# An antibody Fv against a DUF3127 domain-containing protein

Our target was a DUF3127 domain-containing protein from unclassified Bacteroidales.

Target sequence: MEIIGKIVVVLPVQTGANKSGKAWSKQVYVLEETDARYPQKVVFELFGEQRIKDADLHIDEVVKLYFSIDGSEYNGKWYSKNNGFRVEKQ

Starting Fv, numbered sequentially along each chain: VH: EVQLVQSGAEVKKPGESLKISCKGSGYTFTNYLLGWVRQMPGKGLEWMGVIFINIDVTRYSPSFQGQVTISADKSISTAYLQWSSLKASDTAMYYCARYDYEIEGNILYFYMAVWGKGTTVTVSS VL: QSVLTQPPSASGTPGQRVTISCSGSSSKFARLNVYWYQQLPGTAPKLFIYRNDLRASGVPDRFSGSKSGTSASLAISGLRSEDEADYYCAASENFSPFVVFGTGTKVTVL

Predicted structure:
């Protein structure tokens, strides 16, 4: 999926380690849609230190976000998140 | 234990500069937002502003824009509130507070969850 | 929007229910998230209610929040002497760390 918008929130990078001890990083952002009659906001994440570094997103930048929606169930509740996998500065 | 340790009480004269501090411990300092709140003697709480510490971005209440400076030093896990020229009306208690956030669906929520004990600032001639 | 209005005081005897209102002057209030803080005398505020009606960790279930239209409410059931404090509502928009505080309510236990 693709959307063009302005970065309006940049949350702090989160870090941890997986079961094999390998470090991981993720960062959550909010993008506000541009050029729409009723602009929406998208909460998305970038996973991986290199992806975060390569994207180098700052507040007020206009980008094209490529993302996938991942749905999951836990205890009878459904959750979704938006996984960014490519970002292009406009 | 998560703690915000604020600097000690200050007694100042009008026109003097001041920088008060808020040190975060028991958590990764750069992973959280930190806000400042004023409480004048006998009055309510007033939100002053916030810093996104990891990216060094500050946002201020319109009432405090240009009146104070919010900053942080990541190397010592410390945030600051600073005046270049104090006024008698700056006499107050000043709290720092750490934000938590939650994401539910496509909505992001912020709230000030952990508070320091405050720093008393007295400005009199 | 610069302030949320609360009654200056409220009182009750031990065991009673006390309710504190919080109202905004803006039609936008319905879209805001409401929070409640307890401030015991001489201490920092403590978060009691977040996102209108969720209790913070360690807060007794006799504290409850609600919100409708242009008004929000904090209820204290089974009032106890340790509940004597100042209570502040606060509000923020989704996606924003900006906060507006209410005027505060002093709760007295008789």

Nothing here was measured: every structure and every effect on binding came from a prediction model.

## CDR-H3 and the neighboring CDR-H1

We began with heavy I103F, in CDR-H3, where the isoleucine lay against V28 and V43 on the target's strands. The mutant was predicted to bind far worse than the starting design. The model could not place it with confidence, so there were no new contacts to read. Perhaps a rigid aromatic ring was too large for the space beside those valines.

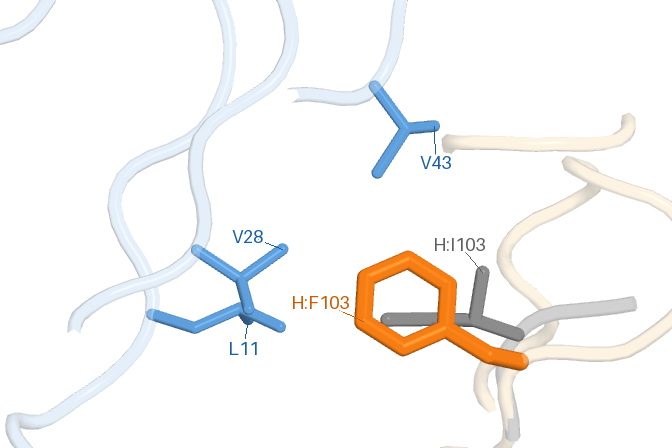
Heavy I103F is shown near target L11, V28 and V43, with the old side chain in gray, the new one in orange and the target's residues in blue. These views use one predicted model apiece and draw its polar contacts as dashes; some don't hold up in repeat predictions, and the text doesn't count them.

Next came heavy Y32W, in CDR-H1, replacing a tyrosine that only grazed target P12. Predicted affinity stayed about level. Tryptophan hardly reached the proline either, so its larger ring apparently found nothing more to cover. We kept the starting design.

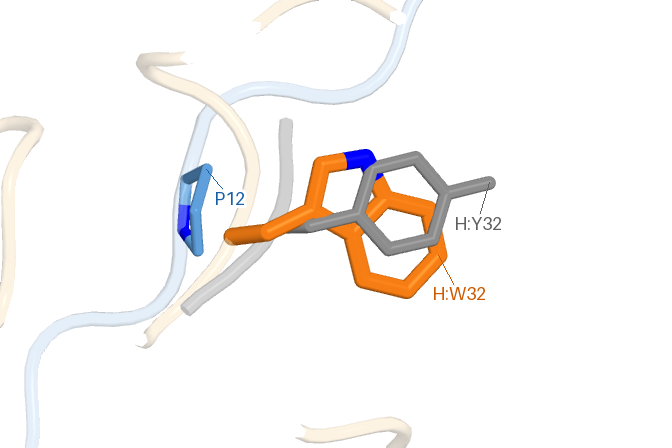
Heavy Y32W is shown with target P12.

Back in CDR-H3, heavy N106G removed an asparagine that hydrogen-bonded to the backbone of target K41 and V43. The modelled interaction got weaker. Glycine made only a faint contact with V43, and the hydrogen bonds were gone. An asparagine amide can both donate to and accept from a strand's backbone, which probably helped hold the loop in place.

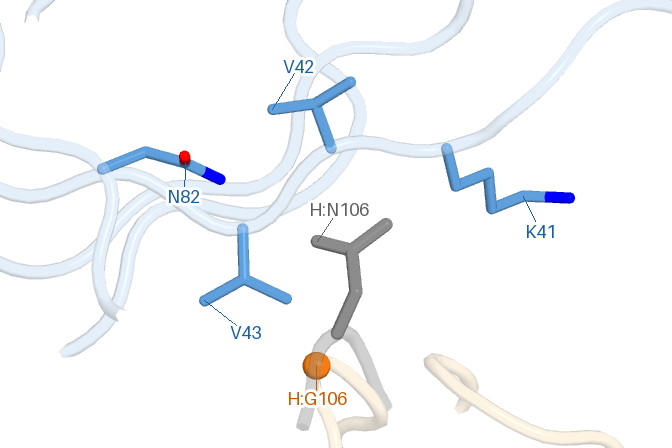
Heavy N106G is shown with target K41, V42, V43 and N82.

What about heavy F110M? This CDR-H3 phenylalanine rested on L11, in a target loop. The mutation was computed to be unfavorable, and methionine scarcely met the leucine. Both side chains are hydrophobic, but a slender, flexible one seemed a poor substitute for the broad face of a ring.

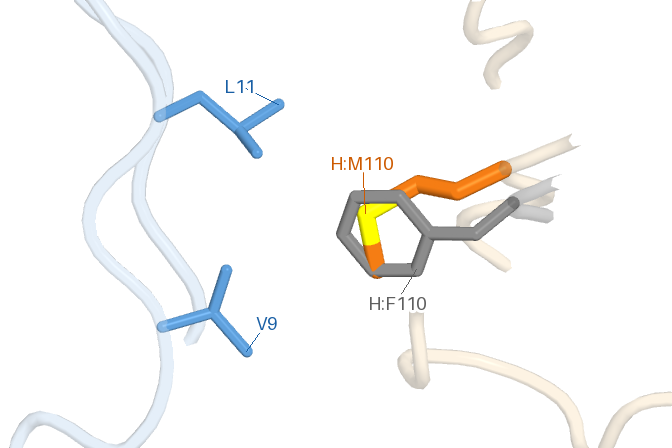
Heavy F110M is shown with target V9 and L11.

Then came a CDR-H3 pair, heavy N106G/Y111P. The asparagine bonded to the target backbone, as we saw, while the tyrosine had no lasting contact with the target. Predicted affinity fell steeply. Glycine again just brushed V43, proline made no steady contact, and heavy Y101 picked up packing on target Q14. Since N106G alone had cost less, the proline likely added to the damage, perhaps by distorting the loop's backbone.

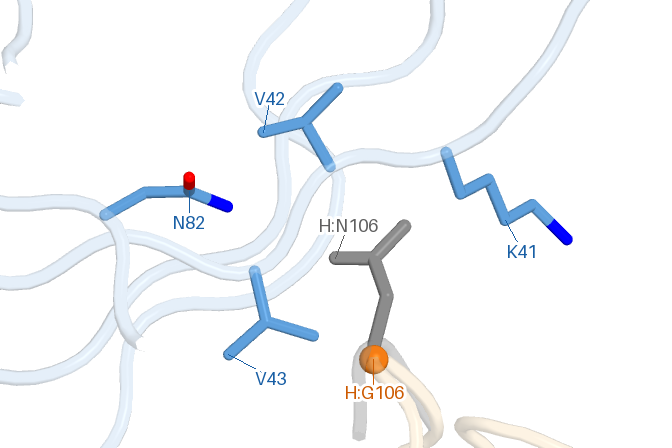
Heavy N106G is shown in the paired mutant, with target K41, V42, V43 and N82.

Heavy I103L returned us to the isoleucine on target V28 and V43. This mutant was predicted to bind worse. Leucine kept V43 but let go of V28. Heavy N106 traded its bonds to the K41 and V43 backbone for one to target S80, and heavy Y101 lost its hydrogen bond to target Q14. Leucine is the same size as isoleucine, so together with the phenylalanine result, this suggested a site sensitive to shape. The starting design remained the running best.

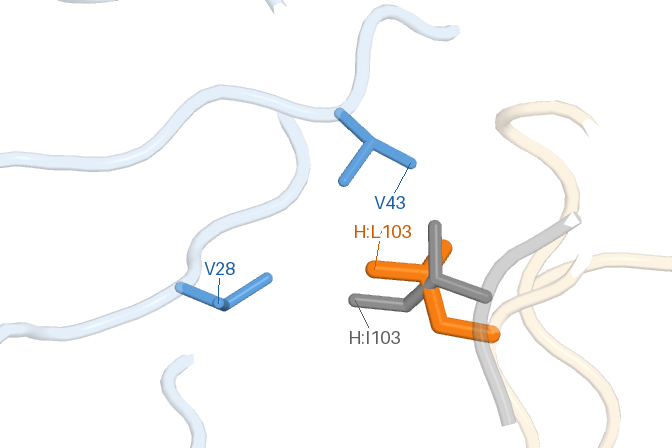
Heavy I103L is shown with target V28 and V43.

## CDR-H2, CDR-L3 and CDR-H1

The next mutant involved both chains: heavy I55V/light F95Y. The CDR-H2 isoleucine touched target V10 and I59, and the CDR-L3 phenylalanine lay over target V30, K41 and V43. Predicted affinity rose, and this became the running best.

Both new residues kept the same partners. Heavy V57 gained contact with target I59, while heavy Y101 lost its hydrogen bond to Q14. The smaller valine may have let CDR-H2 settle closer, or tyrosine's hydroxyl may have suited the surroundings of a lysine. Because the mutations came together, we could credit neither alone.

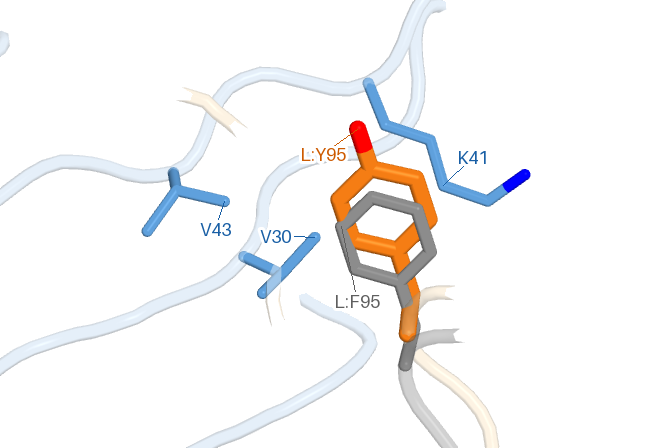
Light F95Y is shown with target V30, K41 and V43.

On that background came heavy N31L, at a CDR-H1 asparagine that sat against target P12. The modelled interaction was essentially unchanged. Leucine sat against the same proline, suggesting that this contact cared little whether the side chain was polar or greasy. The mutation was not kept.

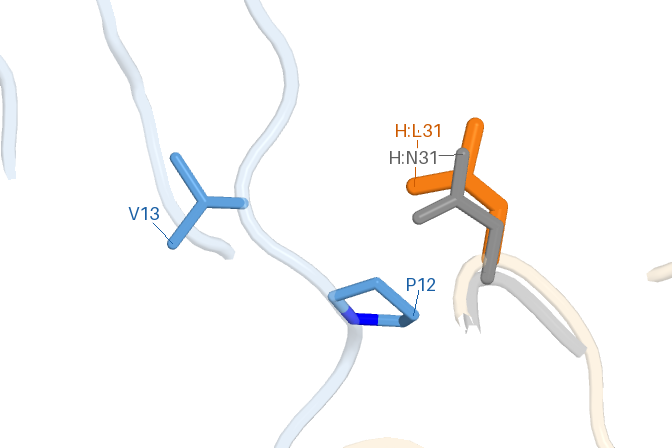
Heavy N31L is shown with target P12 and V13.

One position along was heavy Y32H, again replacing the tyrosine at the fringe of target P12. This mutation was computed to be favorable and joined the running best. Histidine itself hardly touched the proline, though heavy F52 now packed against target V9. The direct contacts did not explain the gain. Since tryptophan had made no difference here, one possibility was that a smaller ring let neighboring loops adjust.

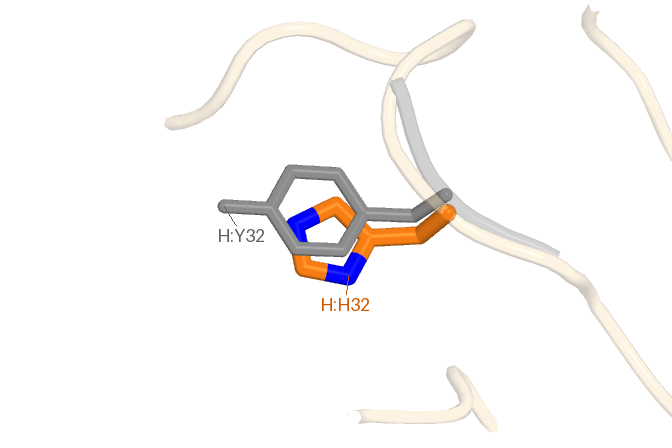
Heavy Y32H is shown, with no target residue near enough to be drawn.

Light S92G changed a CDR-L3 serine that made no consistent contact with the target. The mutant was predicted to bind about as well as the running best. Glycine made no steady contact either, and the loop seemed to tolerate the extra flexibility. We kept the serine.

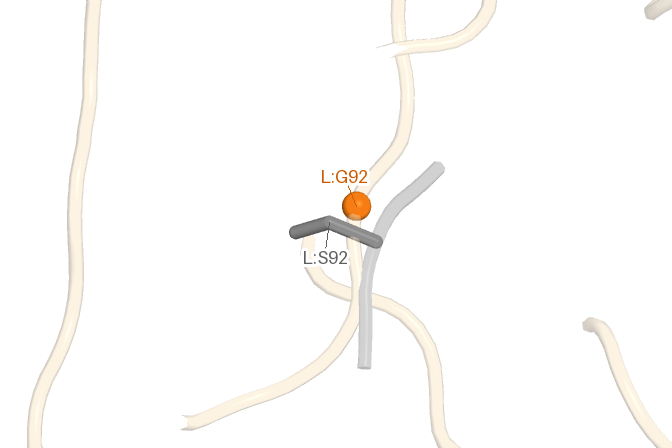
Light S92G is shown, with no target residue within drawing range.

## Around the target's L11 and P12 loop

Heavy Y101S replaced a CDR-H3 tyrosine that leaned on target L11. Predicted affinity fell. Serine retained a hydroxyl but could scarcely reach the leucine. The running best had already lost the Q14 hydrogen bond, so it was probably the ring that mattered, much as at heavy F110.

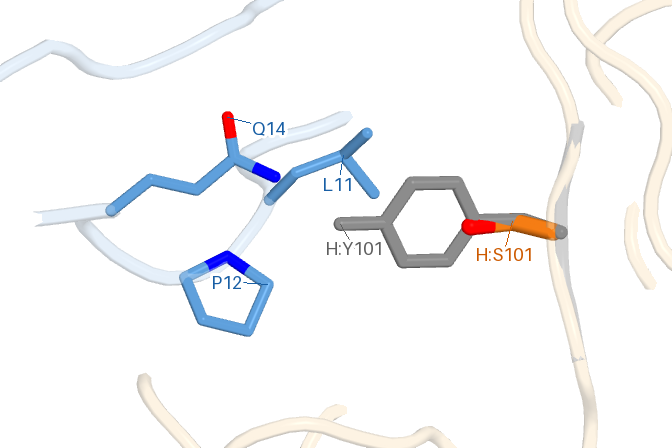
Heavy Y101S is shown with target L11, P12 and Q14.

Now to heavy N54H, in CDR-H2. In the running best, this asparagine hydrogen-bonded to the backbone of target V10 and packed against P12. The modelled interaction got stronger, and we carried the mutation forward.

Histidine preserved the hydrogen bond and spread its packing across V10, L11 and P12. An imidazole offers both polar nitrogens and a flat face, which plausibly suited a hydrophobic stretch with exposed backbone. Elsewhere, heavy E104 gained contact with target Y79, while heavy N31, F52 and V55 let go of target P12, V9 and V10, respectively.

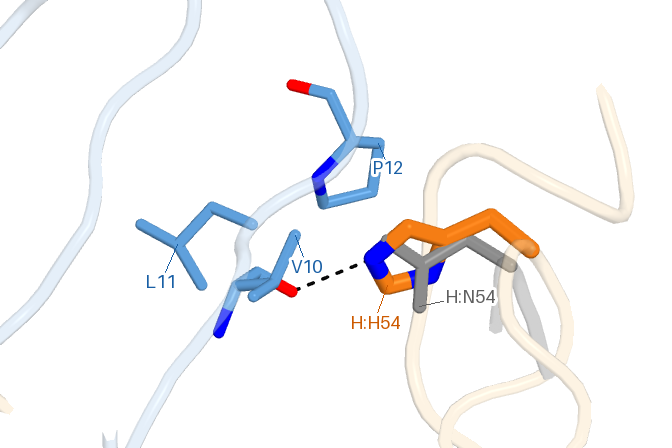
Heavy N54H is shown with target V10, L11 and P12.

With heavy L108F, we came to a CDR-H3 leucine nestled among target V9, L11 and V30. This mutant was predicted to bind much worse. Phenylalanine held on to L11 and V30 but lost V9, and heavy N31 regained P12. The ring probably could not fit the hollow as the branched leucine had, so a bigger side chain ended up with fewer partners.

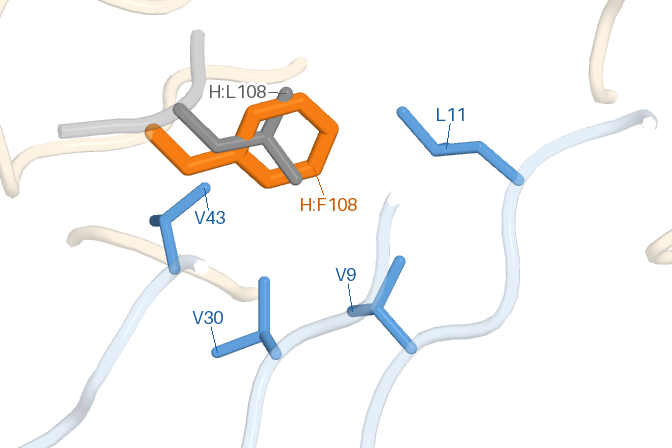
Heavy L108F is shown with target V9, L11, V30 and V43.

## Around the target's I59 and V30

Heavy V57P/light Y95F changed the CDR-H2 valine on target I59 and reverted the CDR-L3 tyrosine on target V30, K41 and V43. The combination was computed to be strongly unfavorable. Both replacements kept those partners, although heavy E104 lost target Y79, so the contacts hardly accounted for such a drop. Proline may have strained CDR-H2, or the tyrosine hydroxyl may have been missed; this mutant could not separate the two.

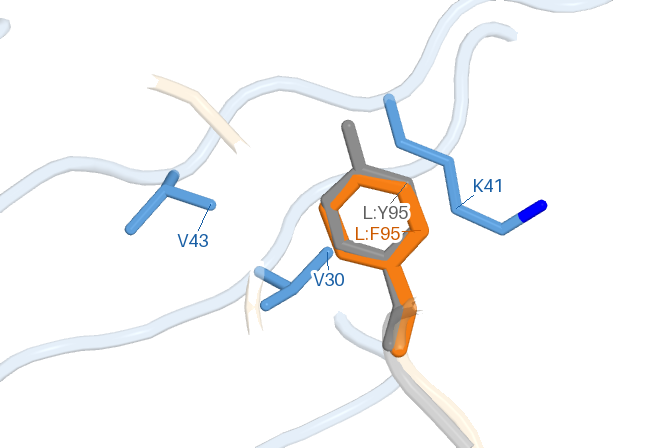
Light Y95F is shown with target V30, K41 and V43.

Heavy F52N replaced a CDR-H2 phenylalanine that by now rested on target I59. Predicted affinity fell. Asparagine hydrogen-bonded to the V10 backbone and touched P12, while heavy H54 lost its own V10 bond and its L11 contact. Heavy V57 also came off I59. New packing of heavy L33, H54 and Y101 on target P12, V13 and V28, respectively, did not compensate. The mutant seemed to have merely moved a hydrogen bond while uncovering a hydrophobic residue.

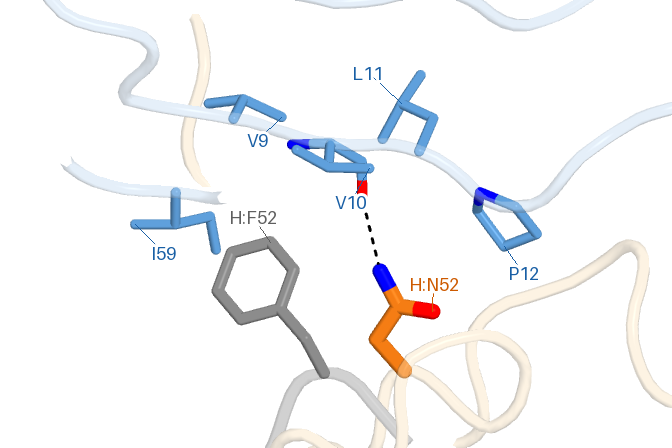
Heavy F52N is shown with target V9, V10, L11, P12 and I59.

## What the target asked of a binder

The best design overall carried heavy Y32H/N54H/I55V and light F95Y. It was predicted to bind far better than the start, with a confidently modelled interface.

Final Fv: VH: EVQLVQSGAEVKKPGESLKISCKGSGYTFTNHLLGWVRQMPGKGLEWMGVIFIHVDVTRYSPSFQGQVTISADKSISTAYLQWSSLKASDTAMYYCARYDYEIEGNILYFYMAVWGKGTTVTVSS VL: QSVLTQPPSASGTPGQRVTISCSGSSSKFARLNVYWYQQLPGTAPKLFIYRNDLRASGVPDRFSGSKSGTSASLAISGLRSEDEADYYCAASENYSPFVVFGTGTKVTVL

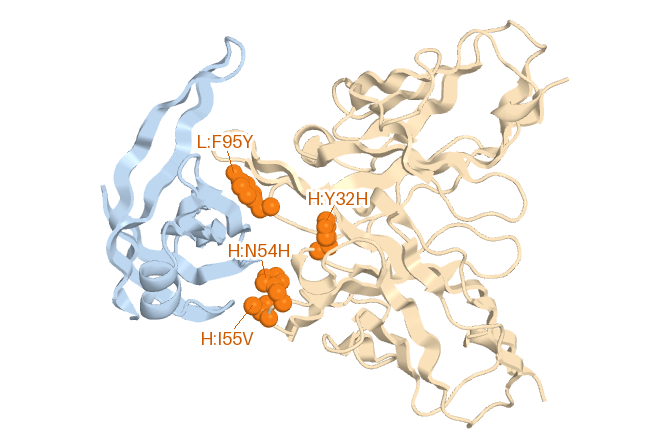
The final complex is shown with the target in pale blue, the binder in pale orange and the side chains that differ from the start as orange spheres.

The predictions favored closely fitted cover for the target's hydrophobic strands and adjoining loop. That meant aromatic rings at heavy 101 and 110 against L11, isoleucine at heavy 103 against V28, and leucine at heavy 108 among V9, L11 and V30. Heavy F52 and V57 covered I59, and light Y95 lay over V30, K41 and V43, although the last two positions were never changed alone.

They also favored polar side chains that reached the target's backbone: asparagine at heavy 106 for K41 and V43, and histidine at heavy 54 for V10. Histidine was preferred at heavy 32 too, for unclear reasons. Salt bridges joined heavy R59 to target D60 and heavy E104 to target K77, but neither was tested.

The changes to avoid, by these predictions, were phenylalanine at heavy 103 or 108, leucine at 103, loss of the amide at 106, and loss of the rings at 52, 101 or 110. Loop prolines deserved caution, though both appeared only alongside another mutation. Above all, the modelled interface rewarded matching the target's shape and backbone more than simply adding hydrophobic bulk.